The target is an acyl carrier protein from Bacillales. Its binding site combines a helical face, the loop that follows it and both ends of the chain, and the binder is an antibody Fv. All structures and binding outcomes described here are computed rather than measured.

Target sequence: MTQTHVLTPNFESFASAVAERLNLDAEKIQPDAFWVRDVGVSSVDIVKVVMLIRQKFGVKVPTTAAGKIKTVQDAFQLLEGAFA

Starting design: VH: EVKLHQSGAELVNPGASVKISCKAPGYTFTGLLMEWVKQRPGHGLEWIGEIRIVNGKTNYNEKFKDKATFTADTSSNTAYMQLSSLTSDDSAVYYCAKYPPDYWGQGTTVTVSS VL: DIELTQSPSSMYASLGERVTITCKASQDVGFFLNWFQQKPGKSPKTLIYHLDKLQDGVPSRFSGSGSGQDYSLIISSLEFEDMGIYYCLQDEEYPSTFGGGTKLELK

In silico complex, binder last:
């Protein structure tokens, strides 16, 4: 199925997309949650979040930005900043 | 599958401008990041730039920032690229493509007469 | 700008042969390396996106791999319809840049 981009990102659509992509409990994906410590994903899974941002939201966040992502909010802010 | 349909071939005089259109299905158009690419024999493929349809934000390759202008019309589901001050170096096939770059338009050949 | 150097620039191969086309980047492009096929007189067709993701409708004989500066497109068993020119593209950093292409011809 051809993926269409979400018109504008919001936290809930972002969190839902991440939960679906990584097969996670959506309740764990809170703005202040740390990906590794709280959500329980690996460093490799953070790169998958960057790939998701590109595929789902059509923004070109570079791979090098993955190292700066610690919390769920960090990833969402990168999405918002690149989208605007 | 997202089909992108481009306007037809153009034969134009040096110094003129041309506007190439790229039409997308209405259900997907506003969510697109639309890419523009130039192809010439001997020069390969060159990325011209992109436009985010929903907010009109553009990114241009520095090489093309004084040559190309991107616009979009959501009422007609059509993106446009205008090429200005045409020279023979602008003779090429021009493509639109959506990002991620999975679907390409059929191409528009622009020929600048000498 | 990131330079992509493809090799070989052209090659001949037989039906059923395994074909490897390489793309060397001037710097690490992470996962944002894509592969396209272009047949004479046609627009490019995406084969592989984001390093190793197969585009819908592309045969499973195509695969992509790589890391750092070295990337490959692999055709596991060449078919007649695979003739054409293959390009890599990076979109890790602006401006996006293309490789010079690899022309693939059947023996």
């Amino acid at each position: 199925m051809t993926q269409t981009h979400v018109l504008t990102p919001n936290f809930e659509s972002f969190a839902s997309a991440v939960a679906e992509r990584l097969n996670l409990d959506a309740e764990k994906i809170q703005p202040d949650a740390f990906w590794v410590r709280d959500v329980g994903v690996s460093s490799v899974d953070i790169v998958k979040v960057v790939m998701l941002i590109r595929q789902k939201f059509g923004v070109k966040v570079p791979t090098t930005a993955a190292g700066k992502i610690k919390t769920v909010q960090d990833a969402f802010q990168l999405l918002e900043g690149a989208f605007a | 599958e997202v089909k992108l349909h481009q306007s037809g071939a153009e034969l134009v005089n040096p110094g003129a401008s041309v506007k190439i259109s790229c039409k997308a299905p209405g259900y997907t158009f506003t969510g697109l990041l639309m890419e523009w690419v130039k192809q010439r024999p001997g020069h390969g493929l060159e990325w011209i730039g992109e436009i985010r349809i929903v907010n009109g934000k553009t990114n241009y390759n520095e090489k093309f920032k004084d040559k190309a202008t991107f616009t979009a019309d959501t009422s007609s589901n059509t993106a446009y690229m205008q090429l200005s001050s045409l020279t023979s170096d602008d003779s090429a096939v021009y493509y639109c493509a959506k990002y991620p770059p999975d679907y390409w338009g059929q191409g528009t050949t622009v020929t600048v007469s000498s | 700008d990131i330079e992509l150097t493809q090799s070989p620039s052209s090659m001949y191969a037989s039906l059923g042969e395994r074909v490897t086309i390489t793309c060397k980047a001037s710097q690490d492009v992470g996962f944002f390396l894509n592969w396209f096929q272009q047949k004479p007189g046609k627009s490019p067709k995406t084969l592989i996106y984001h390093l190793d993701k197969l585009q819908d409708g592309v045969p499973s004989r195509f695969s992509g791999s790589g890391s750092g500066q070295d990337y490959s497109l692999i055709i596991s068993s060449l078919e007649f319809e695979d003739m054409g020119i293959y390009y890599c593209l990076q979109d890790e950093e602006y401006p996006s840049t293309f490789g010079g292409g690899t022309k693939l011809e059947l023996k």

The prefixes H: and L: mark the binder's heavy and light chains, each numbered sequentially, and residues without a prefix belong to the target. At the start, the light chain lies against V47, M51, R54 and T63, the heavy chain reaches G58 and F83, and both meet K60.

## Trial 1: H:L32V

The change H:L32V shortens a CDR-H1 leucine that only grazes the target's H5. The variant ranks better and becomes the running best. Valine makes no lasting target contact, so the contacts do not explain the gain.

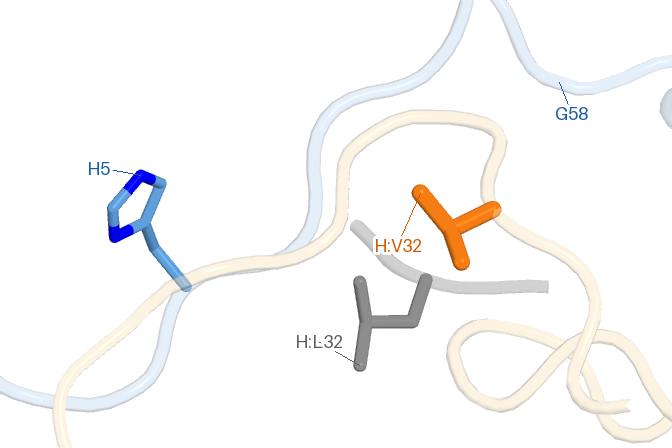
H:L32V near target H5 and G58, with the old side chain gray, the new one orange and target residues blue. These views use one predicted model apiece and draw its polar contacts as dashes; the description keeps to bonds found in a majority of the models.

## Trial 2: H:L33F

Next door, H:L33 rests against K60, and H:L33F replaces it with an aromatic ring. This design ranks far worse, so leucine stays. Phenylalanine merely brushes G58, and although H:E50 gains packing against K60, other heavy-chain contacts with G58, F83 and A84 disappear. The ring is probably too bulky for the space beside the lysine.

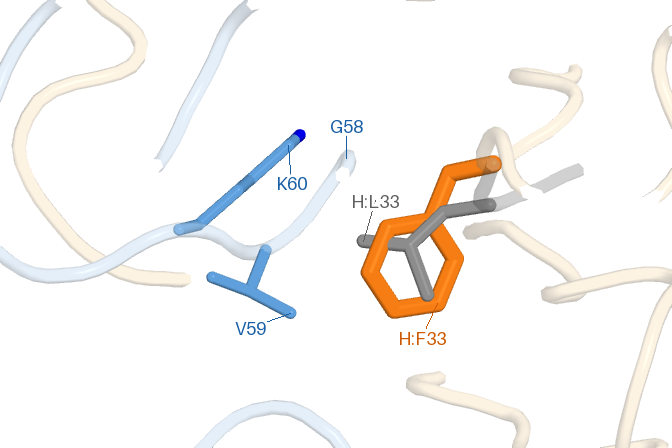
H:L33F with target G58, V59 and K60.

## Trial 3: H:Y99K

In CDR-H3, H:Y99 hydrogen bonds to R54 and lies against G58 and K60. Changing it to lysine, H:Y99K, ranks far worse and is discarded. The variant has no reliably predicted pose, so its contacts cannot be read. Plausibly, it suffers both from losing the ring and from placing a positive charge between R54 and K60.

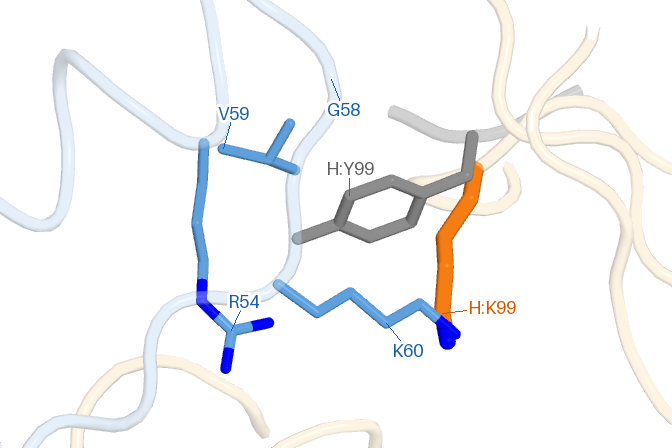
H:Y99K laid onto the earlier design's pose, with target R54, G58, V59 and K60.

## Trial 4: L:D91G

L:D91 in CDR-L3 holds R54 through a salt bridge and a backbone hydrogen bond, and also touches K60. With its side chain removed by L:D91G, the design ranks far worse, and aspartate is retained. The backbone bond survives, but the salt bridge goes, as does nearby packing against V50 and Q55. This suggests that R54 needs a charged partner.

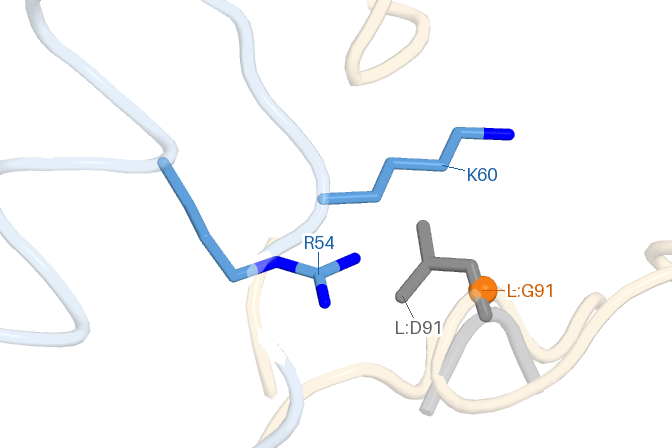
L:D91G with target R54 and K60.

## Trial 5: L:S96D

Farther along CDR-L3, L:S96D puts aspartate in place of a serine that hydrogen bonds to K60. The result ranks better and is carried forward. The hydrogen bond becomes a salt bridge, adding to those that H:E35 and H:E50 make with the same lysine. Fuller pairing of its positive charge is the likely benefit.

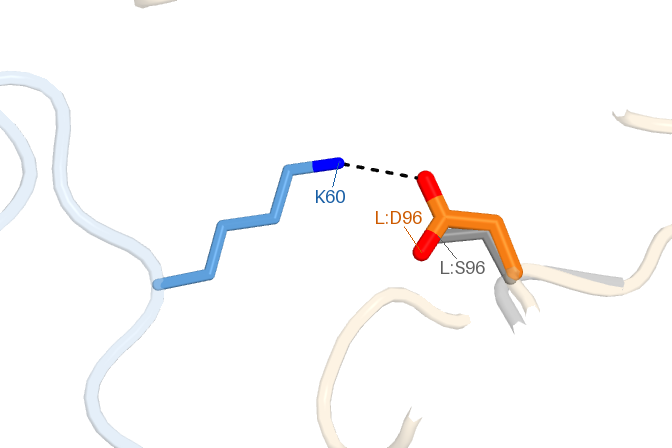
L:S96D with target K60.

## Trial 6: H:Y99F

H:Y99F removes the hydroxyl from the tyrosine that hydrogen bonds to R54 and contacts G58 and K60. It ranks better, giving a new running best. Phenylalanine gives up the hydrogen bond but lies against R54, G58, V59 and K60. Elsewhere, L:Y49 gains a hydrogen bond to Q55 and L:H50 meets M51, while H:P100 leaves G58 and L:D91 leaves K60. Ring packing appears more valuable here than the polar contact.

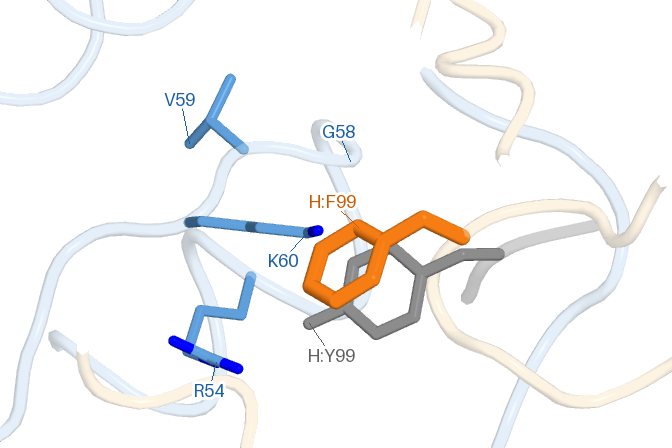
H:Y99F with target R54, G58, V59 and K60.

## Trial 7: L:F32Y

The reverse substitution in CDR-L1, L:F32Y, adds a hydroxyl to a ring seated among V50, M51, R54, P62 and T63. The design ranks far worse and is set aside. Tyrosine finds a hydrogen bond to the V61 backbone but loses V50 and M51, and its neighbor L:F31 lets go of T63. Accommodating the hydroxyl probably draws the ring off its hydrophobic seat, a cost that the new bond does not repay.

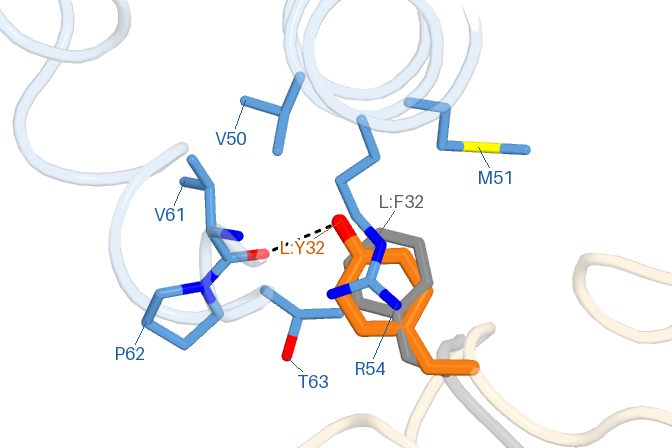
L:F32Y with target V50, M51, R54, V61, P62 and T63.

## Trial 8: L:G30Y

L:G30, also in CDR-L1, has only a glancing contact with T63. Given a large side chain by L:G30Y, the variant ranks worse, so glycine remains. Tyrosine reaches T63 and T64, but L:F31 loses its packing and backbone hydrogen bond to T63, and L:F32 loses P62. Glycine may permit a loop shape that positions these neighbors.

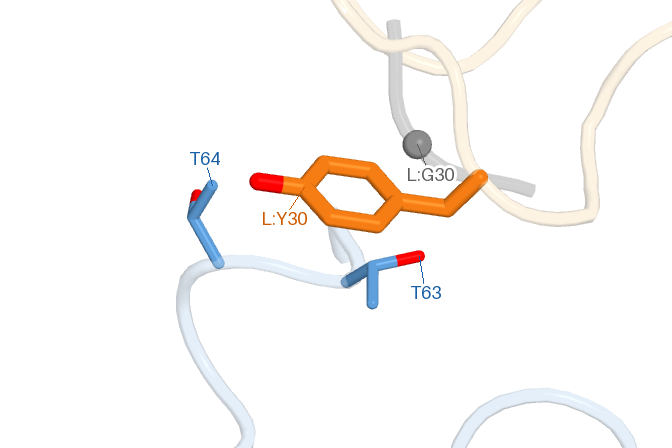
L:G30Y with target T63 and T64.

## Trial 9: H:T30P

H:T30P introduces proline into CDR-H1, where threonine just skims T8. The ranking is about the same, and the running best stands. Proline settles against the target's L7, a contact that seems to add little.

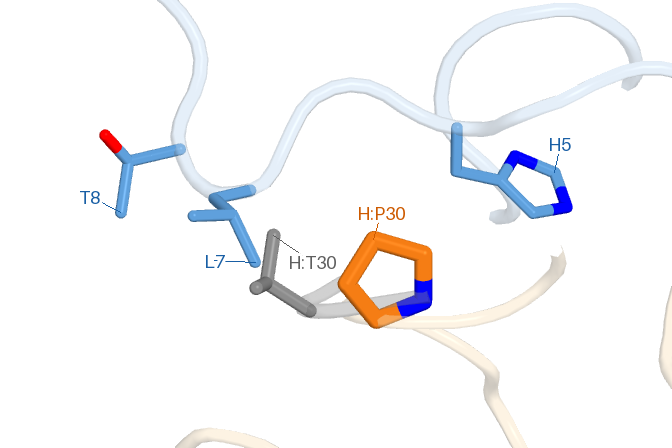
H:T30P with target H5, L7 and T8.

## Trial 10: L:F31Y

L:F31 touches V47, M51 and T63, and its backbone hydrogen bonds to T63. Adding a hydroxyl through L:F31Y leaves the ranking essentially unchanged, and the change is not kept. Tyrosine preserves all of these contacts. Unlike its neighbor L:F32, this ring presumably has room for a polar tip.

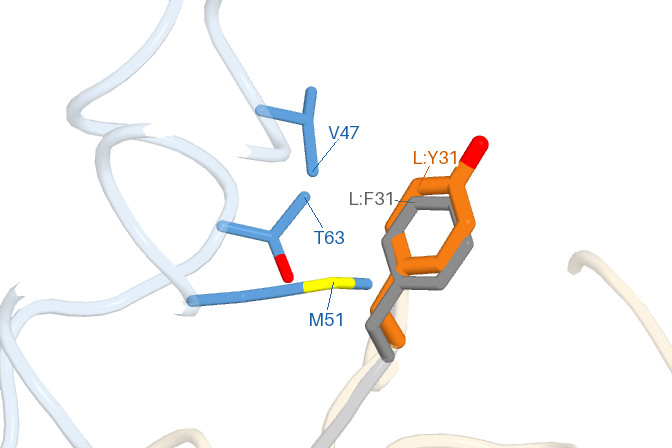
L:F31Y with target V47, M51 and T63.

## Trial 11: H:T28L

In CDR-H1, H:T28L swaps a threonine in faint contact with the target's H5 for leucine. The variant ranks about level with the running best and is not adopted. Leucine meets T4 while H:P100 loses Q55, so the gain and loss may offset each other.

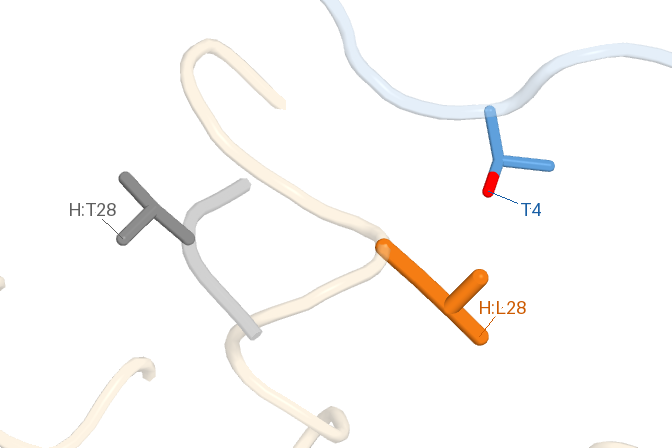
H:T28L with target T4, the old binder laid onto the new pose.

## Trial 12: L:Q55N

L:Q55 in CDR-L2 hydrogen bonds to T2, and L:Q55N shortens it by one carbon. The design ranks much as before, so glutamine stays. Asparagine holds no steady contact with the target, while L:D91 regains packing against K60. The bond to T2 appears dispensable.

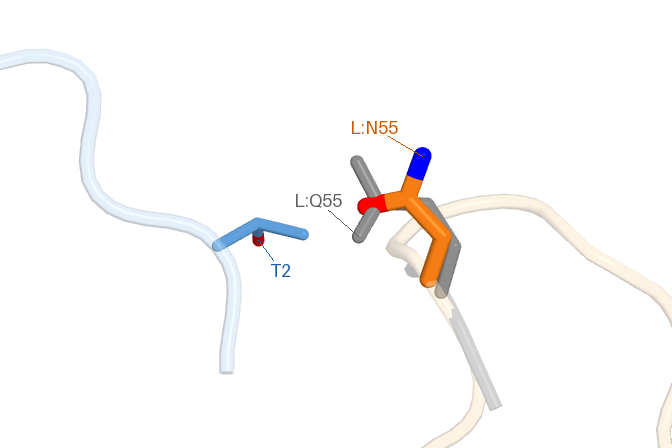
L:Q55N with target T2.

## Trial 13: L:Q55T

L:Q55T replaces the same glutamine, the partner of T2, with a small branched residue. Again the ranking hardly moves, and the running best is unchanged. Threonine also lacks a lasting contact, although H:Y27 now touches T4. A hydrogen bond to a possibly mobile chain end may simply be worth little.

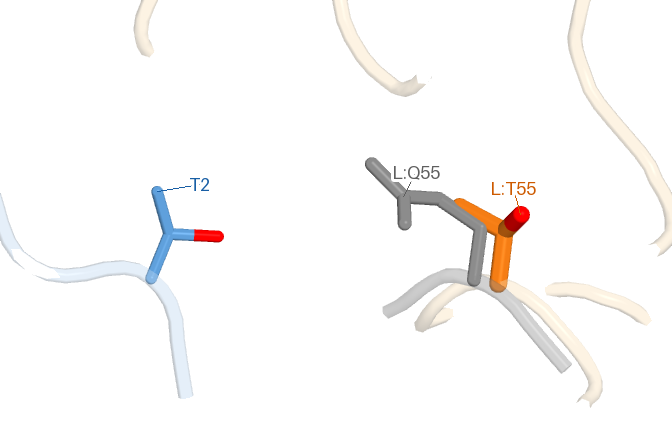
L:Q55T with target T2.

## Trial 14: L:D96A

L:D96 forms a salt bridge with K60, and L:D96A trims its side chain to a methyl group. This ranks far worse, and aspartate is kept. Alanine has no steady target contact, and a new one between H:Y27 and the target's H5 does not compensate. Taken together, serine, aspartate and alanine suggest that this position should offer K60 a polar partner, preferably a charged one.

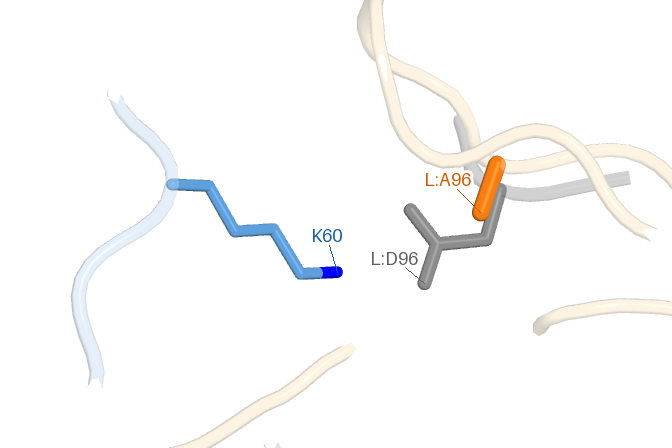
L:D96A with target K60.

## Trial 15: L:E92L

L:E92 in CDR-L3 lies against P62 and T63, hydrogen bonding to the T63 side chain and the backbone of T63 and T64. Its nonpolar replacement, L:E92L, ranks far worse and is dropped. Leucine only grazes P62, L:F31 loses its backbone bond to T63, and L:F32 loses V50 and M51. The glutamate's hydrogen bonds probably also hold the target in register with CDR-L1.

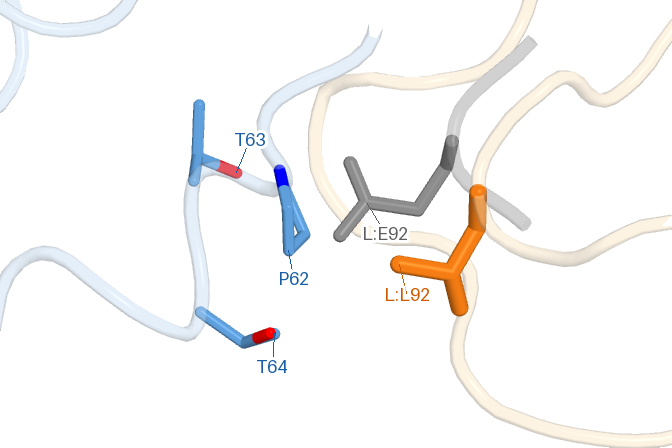
L:E92L with target P62, T63 and T64.

## Trial 16: L:D91W

L:D91W puts tryptophan where aspartate makes a salt bridge and a backbone hydrogen bond with R54. The variant ranks far worse, leaving the running best in place. Tryptophan keeps the backbone bond and presses against R54 and K60, but the pose shifts and contacts with V47, Q55 and V59 are lost. As with glycine, the missing charge is a likely cause, here perhaps compounded by bulk.

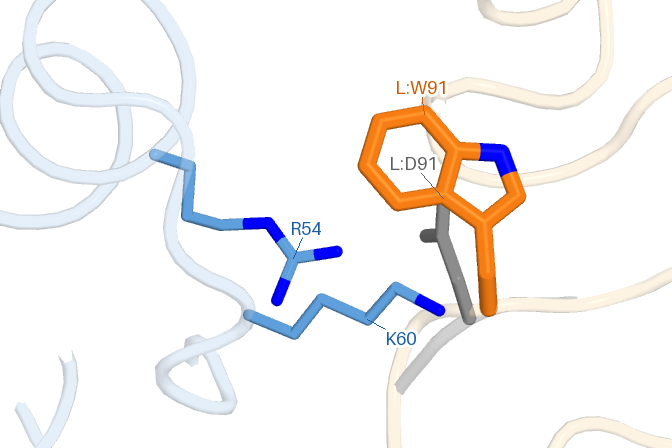
L:D91W with target R54 and K60.

## Trial 17: L:G30D

L:G30D places an acid at the glycine that lightly touches T63. The design ranks worse and is not carried forward. Aspartate contacts T63, but the hydrogen bonds from the L:F31 backbone to T63 and from L:E92 to the T64 backbone vanish. Two very different side chains have now disrupted the same L:F31 bond, which supports a structural role for glycine.

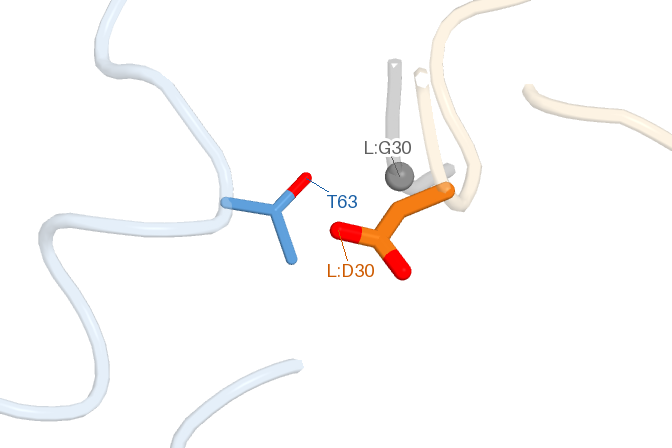
L:G30D with target T63.

## Trial 18: H:V54I

H:V54 in CDR-H2 leans on F83, and H:V54I enlarges it by one carbon. The two designs rank about equally, so valine remains. Isoleucine keeps the F83 contact, and H:Y27 picks up Q3. Either branched side chain seems sufficient here.

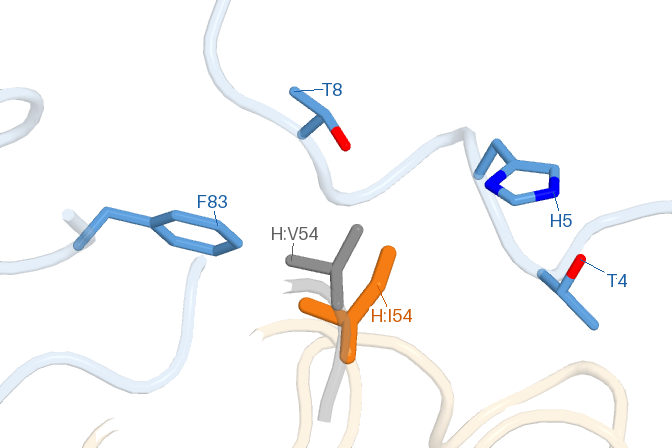
H:V54I with target T4, H5, T8 and F83.

## What the predictions favor

The best design overall carries H:L32V/H:Y99F/L:S96D. It ranks far better than the start, and its interface is predicted with confidence.

Final design: VH: EVKLHQSGAELVNPGASVKISCKAPGYTFTGVLMEWVKQRPGHGLEWIGEIRIVNGKTNYNEKFKDKATFTADTSSNTAYMQLSSLTSDDSAVYYCAKFPPDYWGQGTTVTVSS VL: DIELTQSPSSMYASLGERVTITCKASQDVGFFLNWFQQKPGKSPKTLIYHLDKLQDGVPSRFSGSGSGQDYSLIISSLEFEDMGIYYCLQDEEYPDTFGGGTKLELK

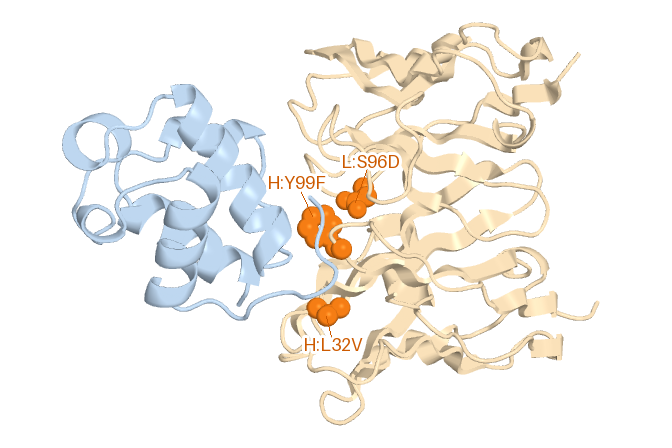
The final complex, with the target pale blue, the binder pale orange and side chains that differ from the start as orange spheres.

The predictions favor a binder that meets the target's R54 and K60 with acids: L:D91 for the arginine, and L:D96 for the lysine alongside H:E35 and H:E50, which were not varied. They also favor glutamate at L:92 as a hydrogen-bond partner for T63 and T64. Around these polar contacts, the preferred packing comes from phenylalanine at H:99 between R54 and K60, phenylalanine at L:32 against V50 and M51, and leucine at H:33 beside K60. Glycine is preferred at L:30, and valine at H:32 for reasons the contacts leave open.

Conservative changes at L:31 and H:54 are tolerated, as are the changes tried at H:28, H:30 and L:55 near the target's N-terminus. For predicted binding, the things to avoid are removing the CDR-L3 acids, placing a positive charge between R54 and K60, and adding bulk at H:33, a hydroxyl at L:32 or a side chain at L:30.